User: The target is an addiction module antidote protein from an unclassified Pseudomonas.

Target sequence: MKVKEEFKPYDVLDYLDTPEDMAGYLDACLKEDQGDGVLVLKALGNIARAHGMTQISQDMGMDMDSLSKALSNEGNPDLETIMKVIKALGLKLHATT

Starting nanobody, numbered sequentially: QVQLVESGGGLVQAGGSLRLSCAASGNTGIFNVMGWYRQTPGSQRELVATIKSYGNIYAGNTNYVDSVKGRFTISGDNAKNTVYLQMSSLKPEDTAVYYCNLLSFSLEDLTGTPYWGQGTQVTVSS

A model of the two together, with the target as the first chain:
């Protein structure tokens, strides 16, 4: 973790460093989501921007502008897009009770 | 709205051990980075160790400055919302004021909110 002398906001994107960080962050957001997917979409967007939109775009075959728009706070991606992003990030979903 | 309460500092001989504690109270964000910095007079604060939490689970990745690797261990106790720094094989150069730091992120705010403790003195005599 870096501490800067300059006045600079601490950006969450600088701290999502590892696959474990991505998985833990997404899981926490899933637990807090109210069932409308708003928090999950925000989480996926943050994780994707932290770990490389270019690589995800290549893996999915989706252009960067379309991917960025889909993962924006105003996006409404379909389930196929969401699942492909999760796979491109190297994440797996598991259901529990 | 978050408060950090530090404890565990003191005087110890070289080669000895101390455990620092930092208890967080109040609402933390969905993703947090908690840890320890240290400072000697005339120097800037130096990162010592961090641990990440997801929700209230302090089981995320740890990070250490090279000078303490193998000697210091950071860990968390989720039930107490407390982070520990176990310091072993202490050296005189570890003498410093140790500060607890929490960087807390909410989903609505991509920027983190930093919180600092008041510091606790660790003195390692030769």

Expert: Every structure and binding outcome here is computed rather than measured.

User: The first nanobody mutant has V to S at position 33, Y to A at position 54 and L to I at position 110. V33 touches target M1 and Y15, Y54 hydrogen-bonds to target D21 and rests on G24, and L110 holds target V12 by backbone and side chain. Does predicted binding go down?

Expert: Yes, sharply, so the start remains the baseline. No reliable complex emerges. Shrinking two contacting side chains may remove too much, but the replacements cannot be judged separately.

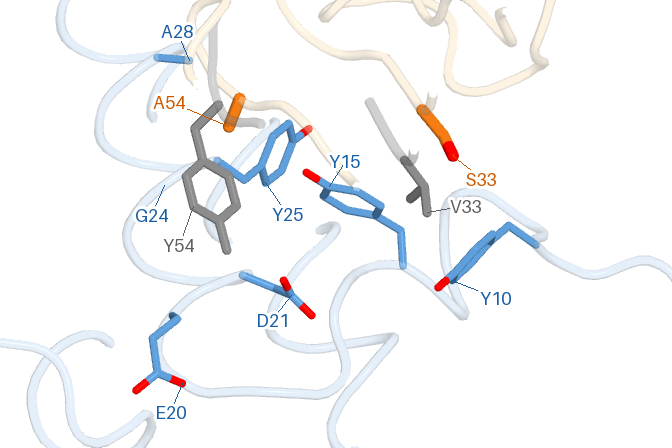
Y to A at position 54 and V to S at position 33 near target Y15 and D21, with old side chains gray, new ones orange and target residues blue. These views use one predicted model apiece and draw its polar contacts as dashes; only those that persist from model to model count as bonds in the text.

User: Take Y to R at position 54, N to H at position 101 and L to Y at position 110. Only N101 lacks a steady target contact. Is this predicted to bind less well?

Expert: Yes, less well. Y110 keeps its hold on target V12 and reaches N46, while H101 just grazes target Y10. R54 loses target D21 despite their opposite charges, a plausible cost.

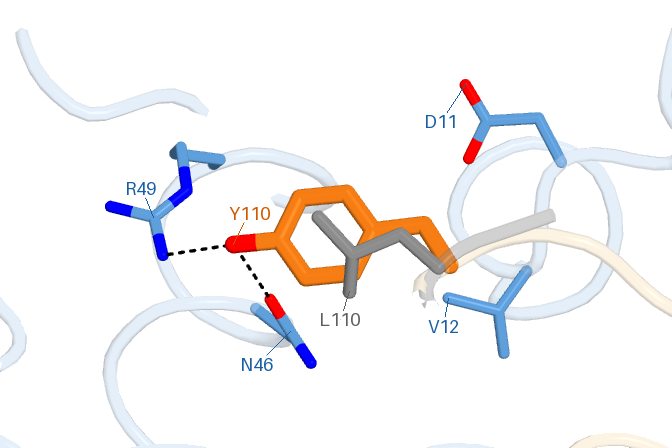
L to Y at position 110, beside target V12 and N46.

User: Consider I to V at position 30, L to P at position 107 and E to Y at position 108. I30 touches target A28 and E32, L107 touches target Y25, C29, L39 and K42, and E108 brushes that same K42. Is this a stronger predicted binder?

Expert: Yes, stronger, and it becomes the baseline. V30 adds target Y25 and C29, which position 107 gives up, while P107 and Y108 both rest on target L39. These side chains may share the hydrophobic surface better, and proline may stiffen CDR3, but none earns the credit alone.

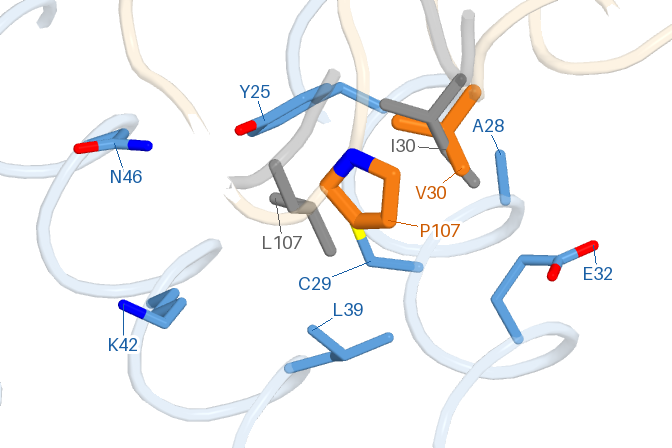
I to V at position 30 and L to P at position 107, near target Y25, C29 and L39.

User: Y54 still bonds to target D21 and touches G24. After Y to M at position 54 alone, does predicted binding fall?

Expert: Yes, steeply. M54 touches both residues but cannot donate the hydrogen bond, and the binder's V30 and F31 lose some packing. Hydrophobic bulk apparently cannot stand in for tyrosine.

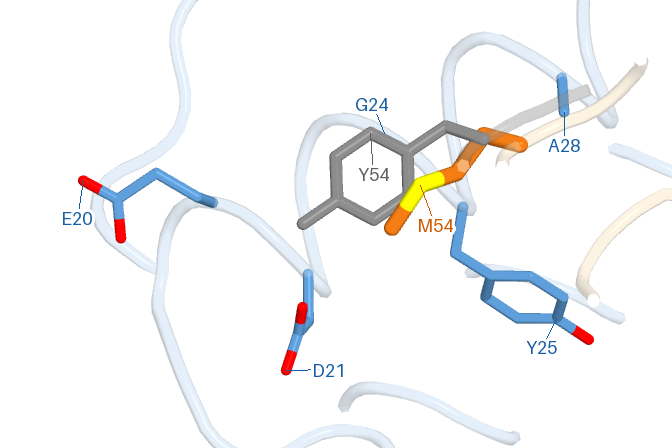
Y to M at position 54, near target D21 and G24.

User: Now K to R at position 52 and F to L at position 105. K52 forms salt bridges with target D17 and D21 and bonds to the Y15 backbone; F105 lies against target Y10, D11, V12 and Y15. Is predicted binding poorer?

Expert: Yes, much poorer, and the nanobody shifts. R52 keeps the bridge to target D21 but loses D17 and the backbone bond. L105 moves toward target L13 and Y25, and the binder's L110 loses its backbone bond. Either replacement could be loosening an anchor.

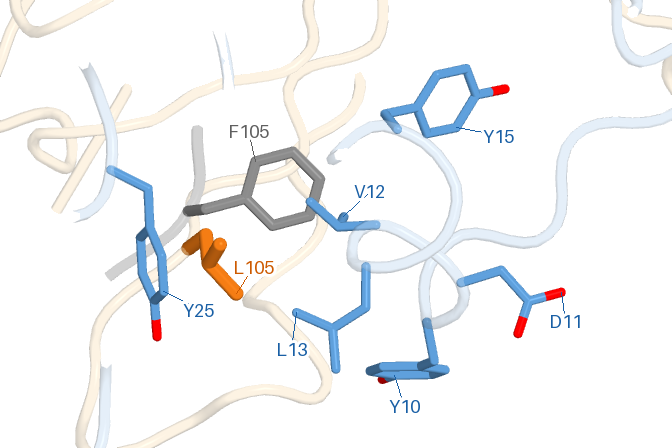
F to L at position 105, among target Y10, V12, L13 and Y25.

User: What about Y to S at position 54, G to E at position 55 and F to Y at position 105? Y54 and F105 have the contacts just described, and G55 skims target A28. Is predicted binding stronger?

Expert: No, far weaker, with no dependable placement on the target. Losing the Y54 ring is one suspect, but there are no contacts to check.

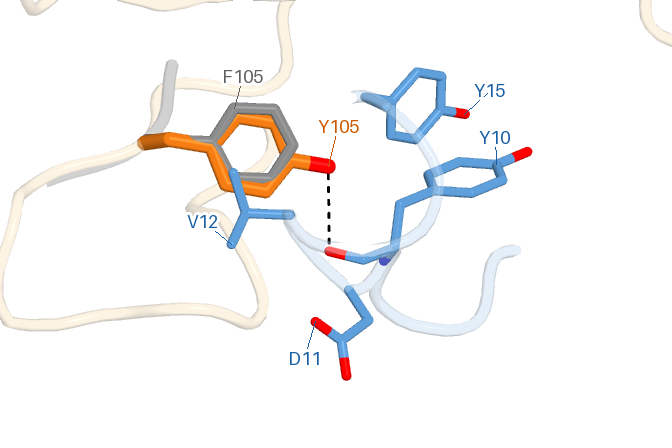
F to Y at position 105, with target Y10, V12 and Y15.

User: Combine K to R at position 52, F to Y at position 105 and P to Y at position 114, where proline rests on target Y10. Does predicted binding drop?

Expert: Yes, greatly. Y105 keeps the ring's contacts and adds bonds to the target backbone at Y10 and D11, while Y114 moves to target F7, K8 and P9. R52 again loses target D17 and the Y15 backbone bond. That repeated loss suggests lysine fits better, though arginine is not tested alone.

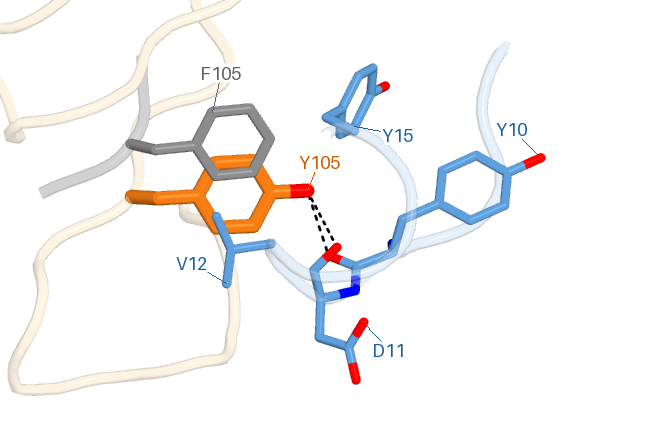
F to Y at position 105, beside target Y10, D11 and Y15.

User: Threonine, like Y54, has a hydroxyl. With Y to T at position 54, is the nanobody expected to bind less well?

Expert: Yes, the prediction is weaker. T54 touches only target G24, and the binder's N61 loses its bond to target T18. Threonine is probably too short to reach target D21.

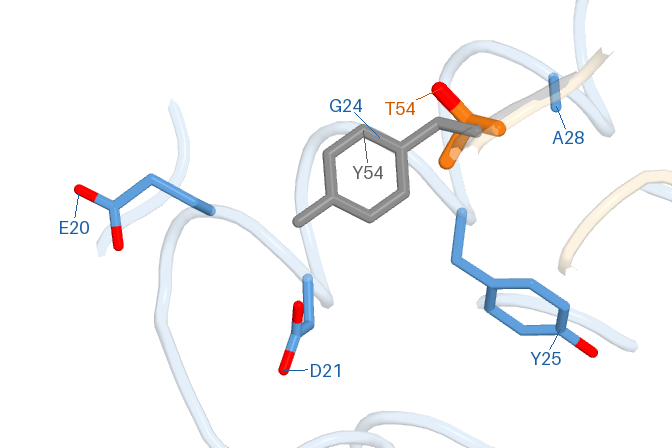
Y to T at position 54, near target D21 and G24.

User: Does Y to E at position 54, replacing that same partner of target D21, give a stronger predicted binder?

Expert: No, a much weaker one. E54 leaves target D21 for a salt bridge with K31, which also puts it near the negative D27. These acidic surroundings seem to suit another acid poorly.

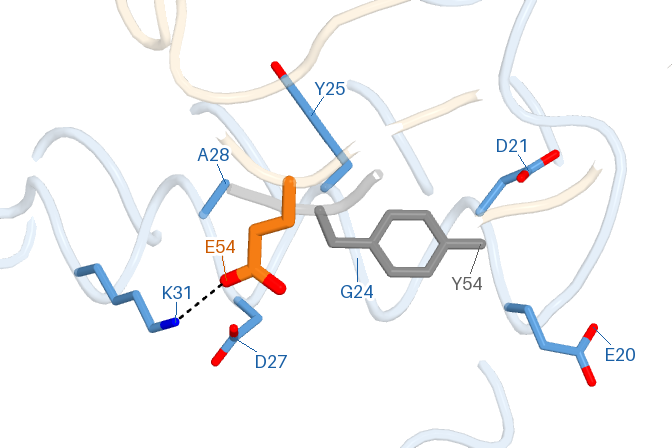
Y to E at position 54, among target D21, D27 and K31.

User: G55 hardly reaches target A28. After G to I at position 55, does predicted binding decline?

Expert: Yes, heavily. I55 packs against target A28 and K31, but the binder's V30 loses target Y25 and C29, and its F31 loses target D21. Added bulk may displace CDR1, or CDR2 may need glycine's flexibility.

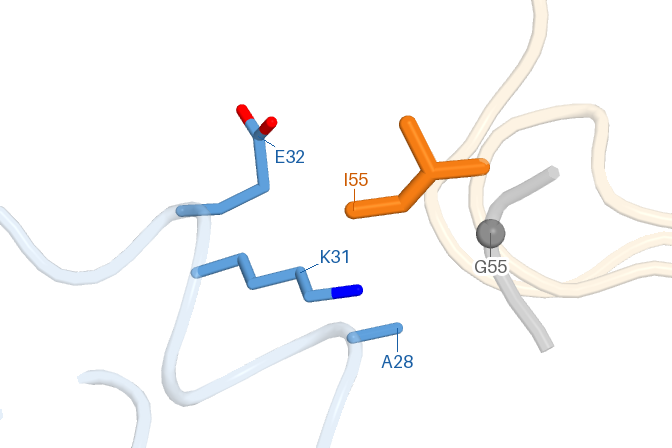
G to I at position 55, near target A28 and K31.

User: Next come V to A at position 30, Y to F at position 54 and G to D at position 55. V30 covers target Y25, A28, C29 and E32, beside the Y54 and G55 contacts. Is predicted binding weaker?

Expert: Yes, weaker. A30 retains only target A28, and F54 packs well but lacks the hydroxyl for target D21. D55 gains a salt bridge to target K31, apparently too little to compensate.

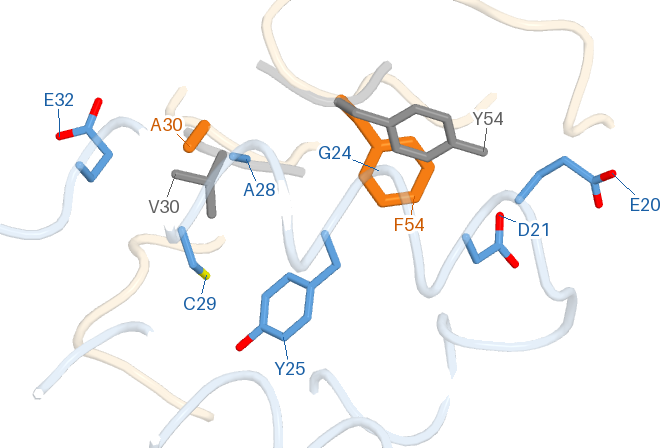
Y to F at position 54 and V to A at position 30, near target D21, Y25 and A28.

User: Suppose F to K at position 31, G to Y at position 55 and Y to F at position 108. F31 nestles among target V12, Y15, L16, D21 and Y25, G55 is near target A28, and Y108 touches target L39. Is predicted binding stronger?

Expert: No, far weaker, and no trustworthy complex forms. A charge in that largely hydrophobic patch is a likely problem, as is bulk at position 55.

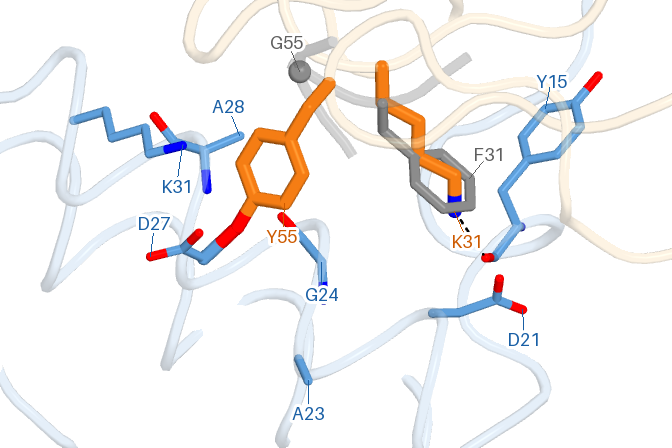
F to K at position 31 and G to Y at position 55, near target Y15, D21 and A28.

User: In the baseline, L110 makes only a backbone hydrogen bond with target V12. After L to T at position 110, does predicted binding go down?

Expert: No, it goes up, and this becomes the baseline. T110 keeps the bond and also packs against target V12. A short, branched side chain may fit better here and favor an extended backbone.

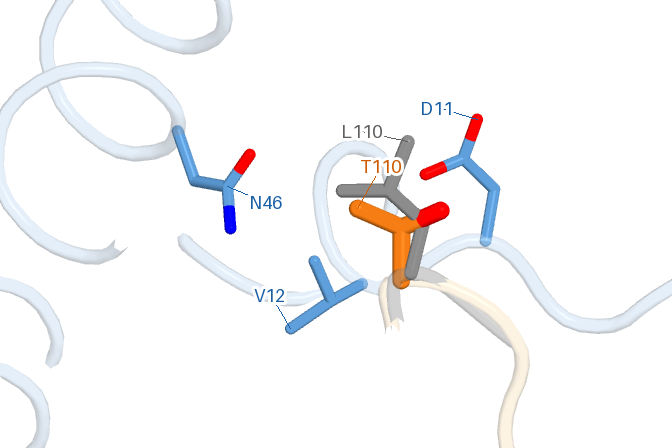
L to T at position 110, beside target V12.

User: Take M to I at position 34 and P to D at position 114. M34 has no stable target contact, and P114 rests on target Y10. Is this predicted to bind less well?

Expert: No, better, so both replacements join the baseline. D114 keeps the packing and adds a hydrogen bond to target Y10, a plausible gain. I34 makes no steady contact but could help from within the fold.

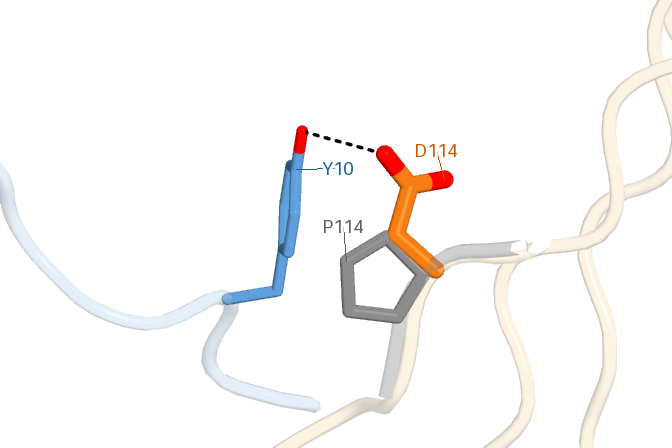
P to D at position 114, beside target Y10.

User: Consider Y to W at position 108, G to M at position 112 and D to Y at position 114. Y108 touches target L39, while G112's backbone and D114 both bond to target Y10. Is predicted binding stronger?

Expert: No, much weaker. W108 stays on target L39, and Y114 loses the hydrogen bond. M112 keeps its backbone bond but covers target Y10, D11 and Y15, all of which the binder's F105 loses. Methionine seems to crowd out the ring.

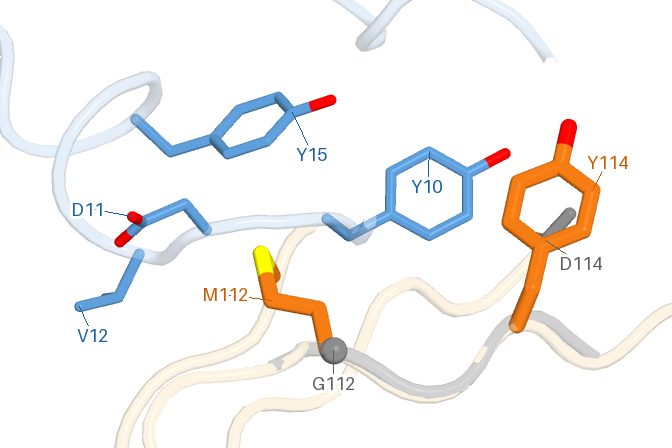
G to M at position 112 and D to Y at position 114, near target Y10 and Y15.

User: Now F to Y at position 31, G to D at position 55 and D to L at position 114, changing the residues at target Y15, A28 and Y10 respectively. Does predicted binding fall?

Expert: Yes, it falls. Y31 keeps its packing and adds a bond to the target's Y15 backbone. D55 pairs with target K31 but sits near the negative E32, and L114 cannot hydrogen-bond to target Y10. Those costs may outweigh the gains.

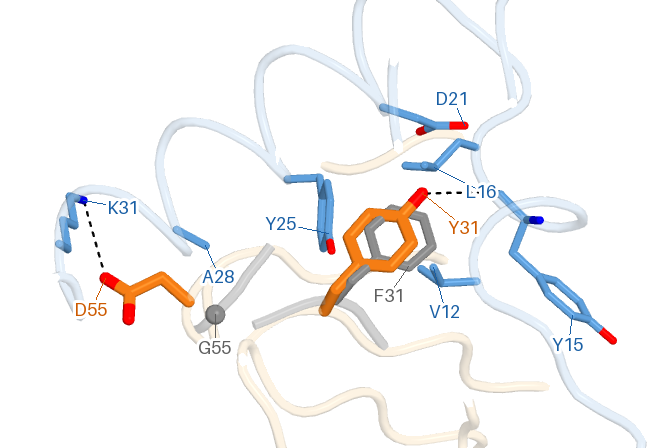
F to Y at position 31 and G to D at position 55, near target Y15 and K31.

User: L103 lies against target Y10 and Y15. With L to D at position 103, is predicted binding poorer?

Expert: Yes, poorer. D103 forms a salt bridge with target K4 and a hydrogen bond with Y15, but the packing disappears, and the binder's D114 loses target Y10. These rings seem to prefer a nonpolar neighbor.

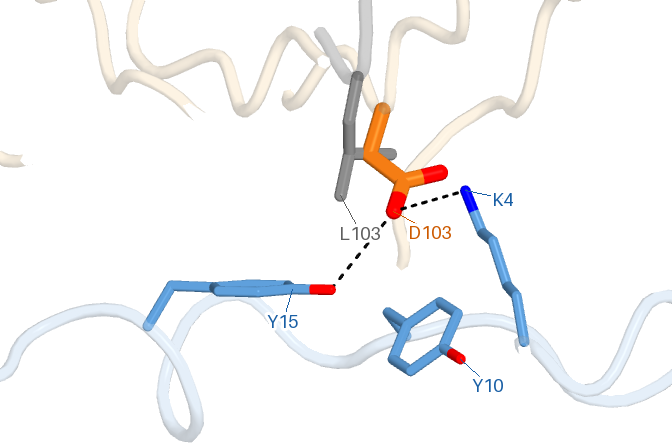
L to D at position 103, among target K4, Y10 and Y15.

User: Take V to W at position 30, Y to F at position 108 and G to I at position 112. V30 touches target Y25, A28 and C29, Y108 touches target L39, and G112 bonds to target Y10. Is predicted binding stronger?

Expert: No, far weaker, and the nanobody changes position. W30 adds target E32 and F108 adds target K42, but I112 and the binder's T110 lose their backbone bonds, and its F105 loses target Y10 and D11. Crowding at position 112 is again a suspect.

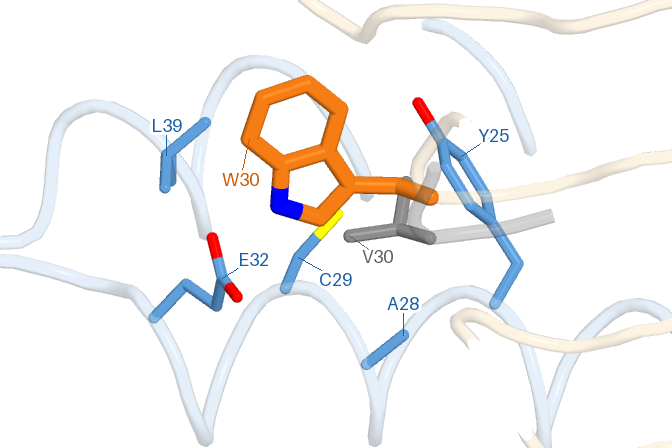
V to W at position 30, near target Y25, A28 and C29.

User: Which design is best overall, and what does this target want?

Expert: The best carries V30, I34, P107, Y108, T110 and D114. It has a confident modelled interface and is predicted to bind far better than the start.

Final sequence: QVQLVESGGGLVQAGGSLRLSCAASGNTGVFNVIGWYRQTPGSQRELVATIKSYGNIYAGNTNYVDSVKGRFTISGDNAKNTVYLQMSSLKPEDTAVYYCNLLSFSPYDTTGTDYWGQGTQVTVSS

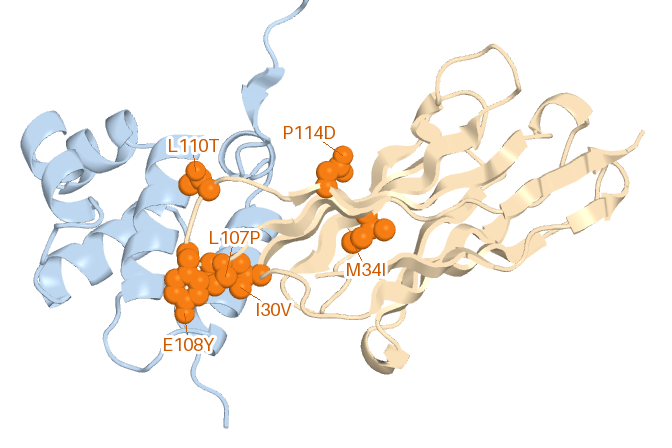
The final complex, with the target pale blue, the binder pale orange and side chains that differ from the start as orange spheres.

The predictions favor hydrophobic side chains, F31, L103 and F105, around the target's Y10, V12 and Y15, with V30 against target Y25, A28 and C29, and P107 and Y108 on target L39. The target's acidic D17 and D21 suit lysine at binder position 52, and D21 suits tyrosine at position 54, whose ring and hydroxyl both seem to matter. In CDR3, the predictions favor T110 and G112 pairing with the target backbone, and D114 bonding to target Y10.

They argue against replacing Y54, adding bulk at position 55 or 112, and putting charge at position 103 or, less certainly, 31. New contacts tend not to pay when they displace these anchors.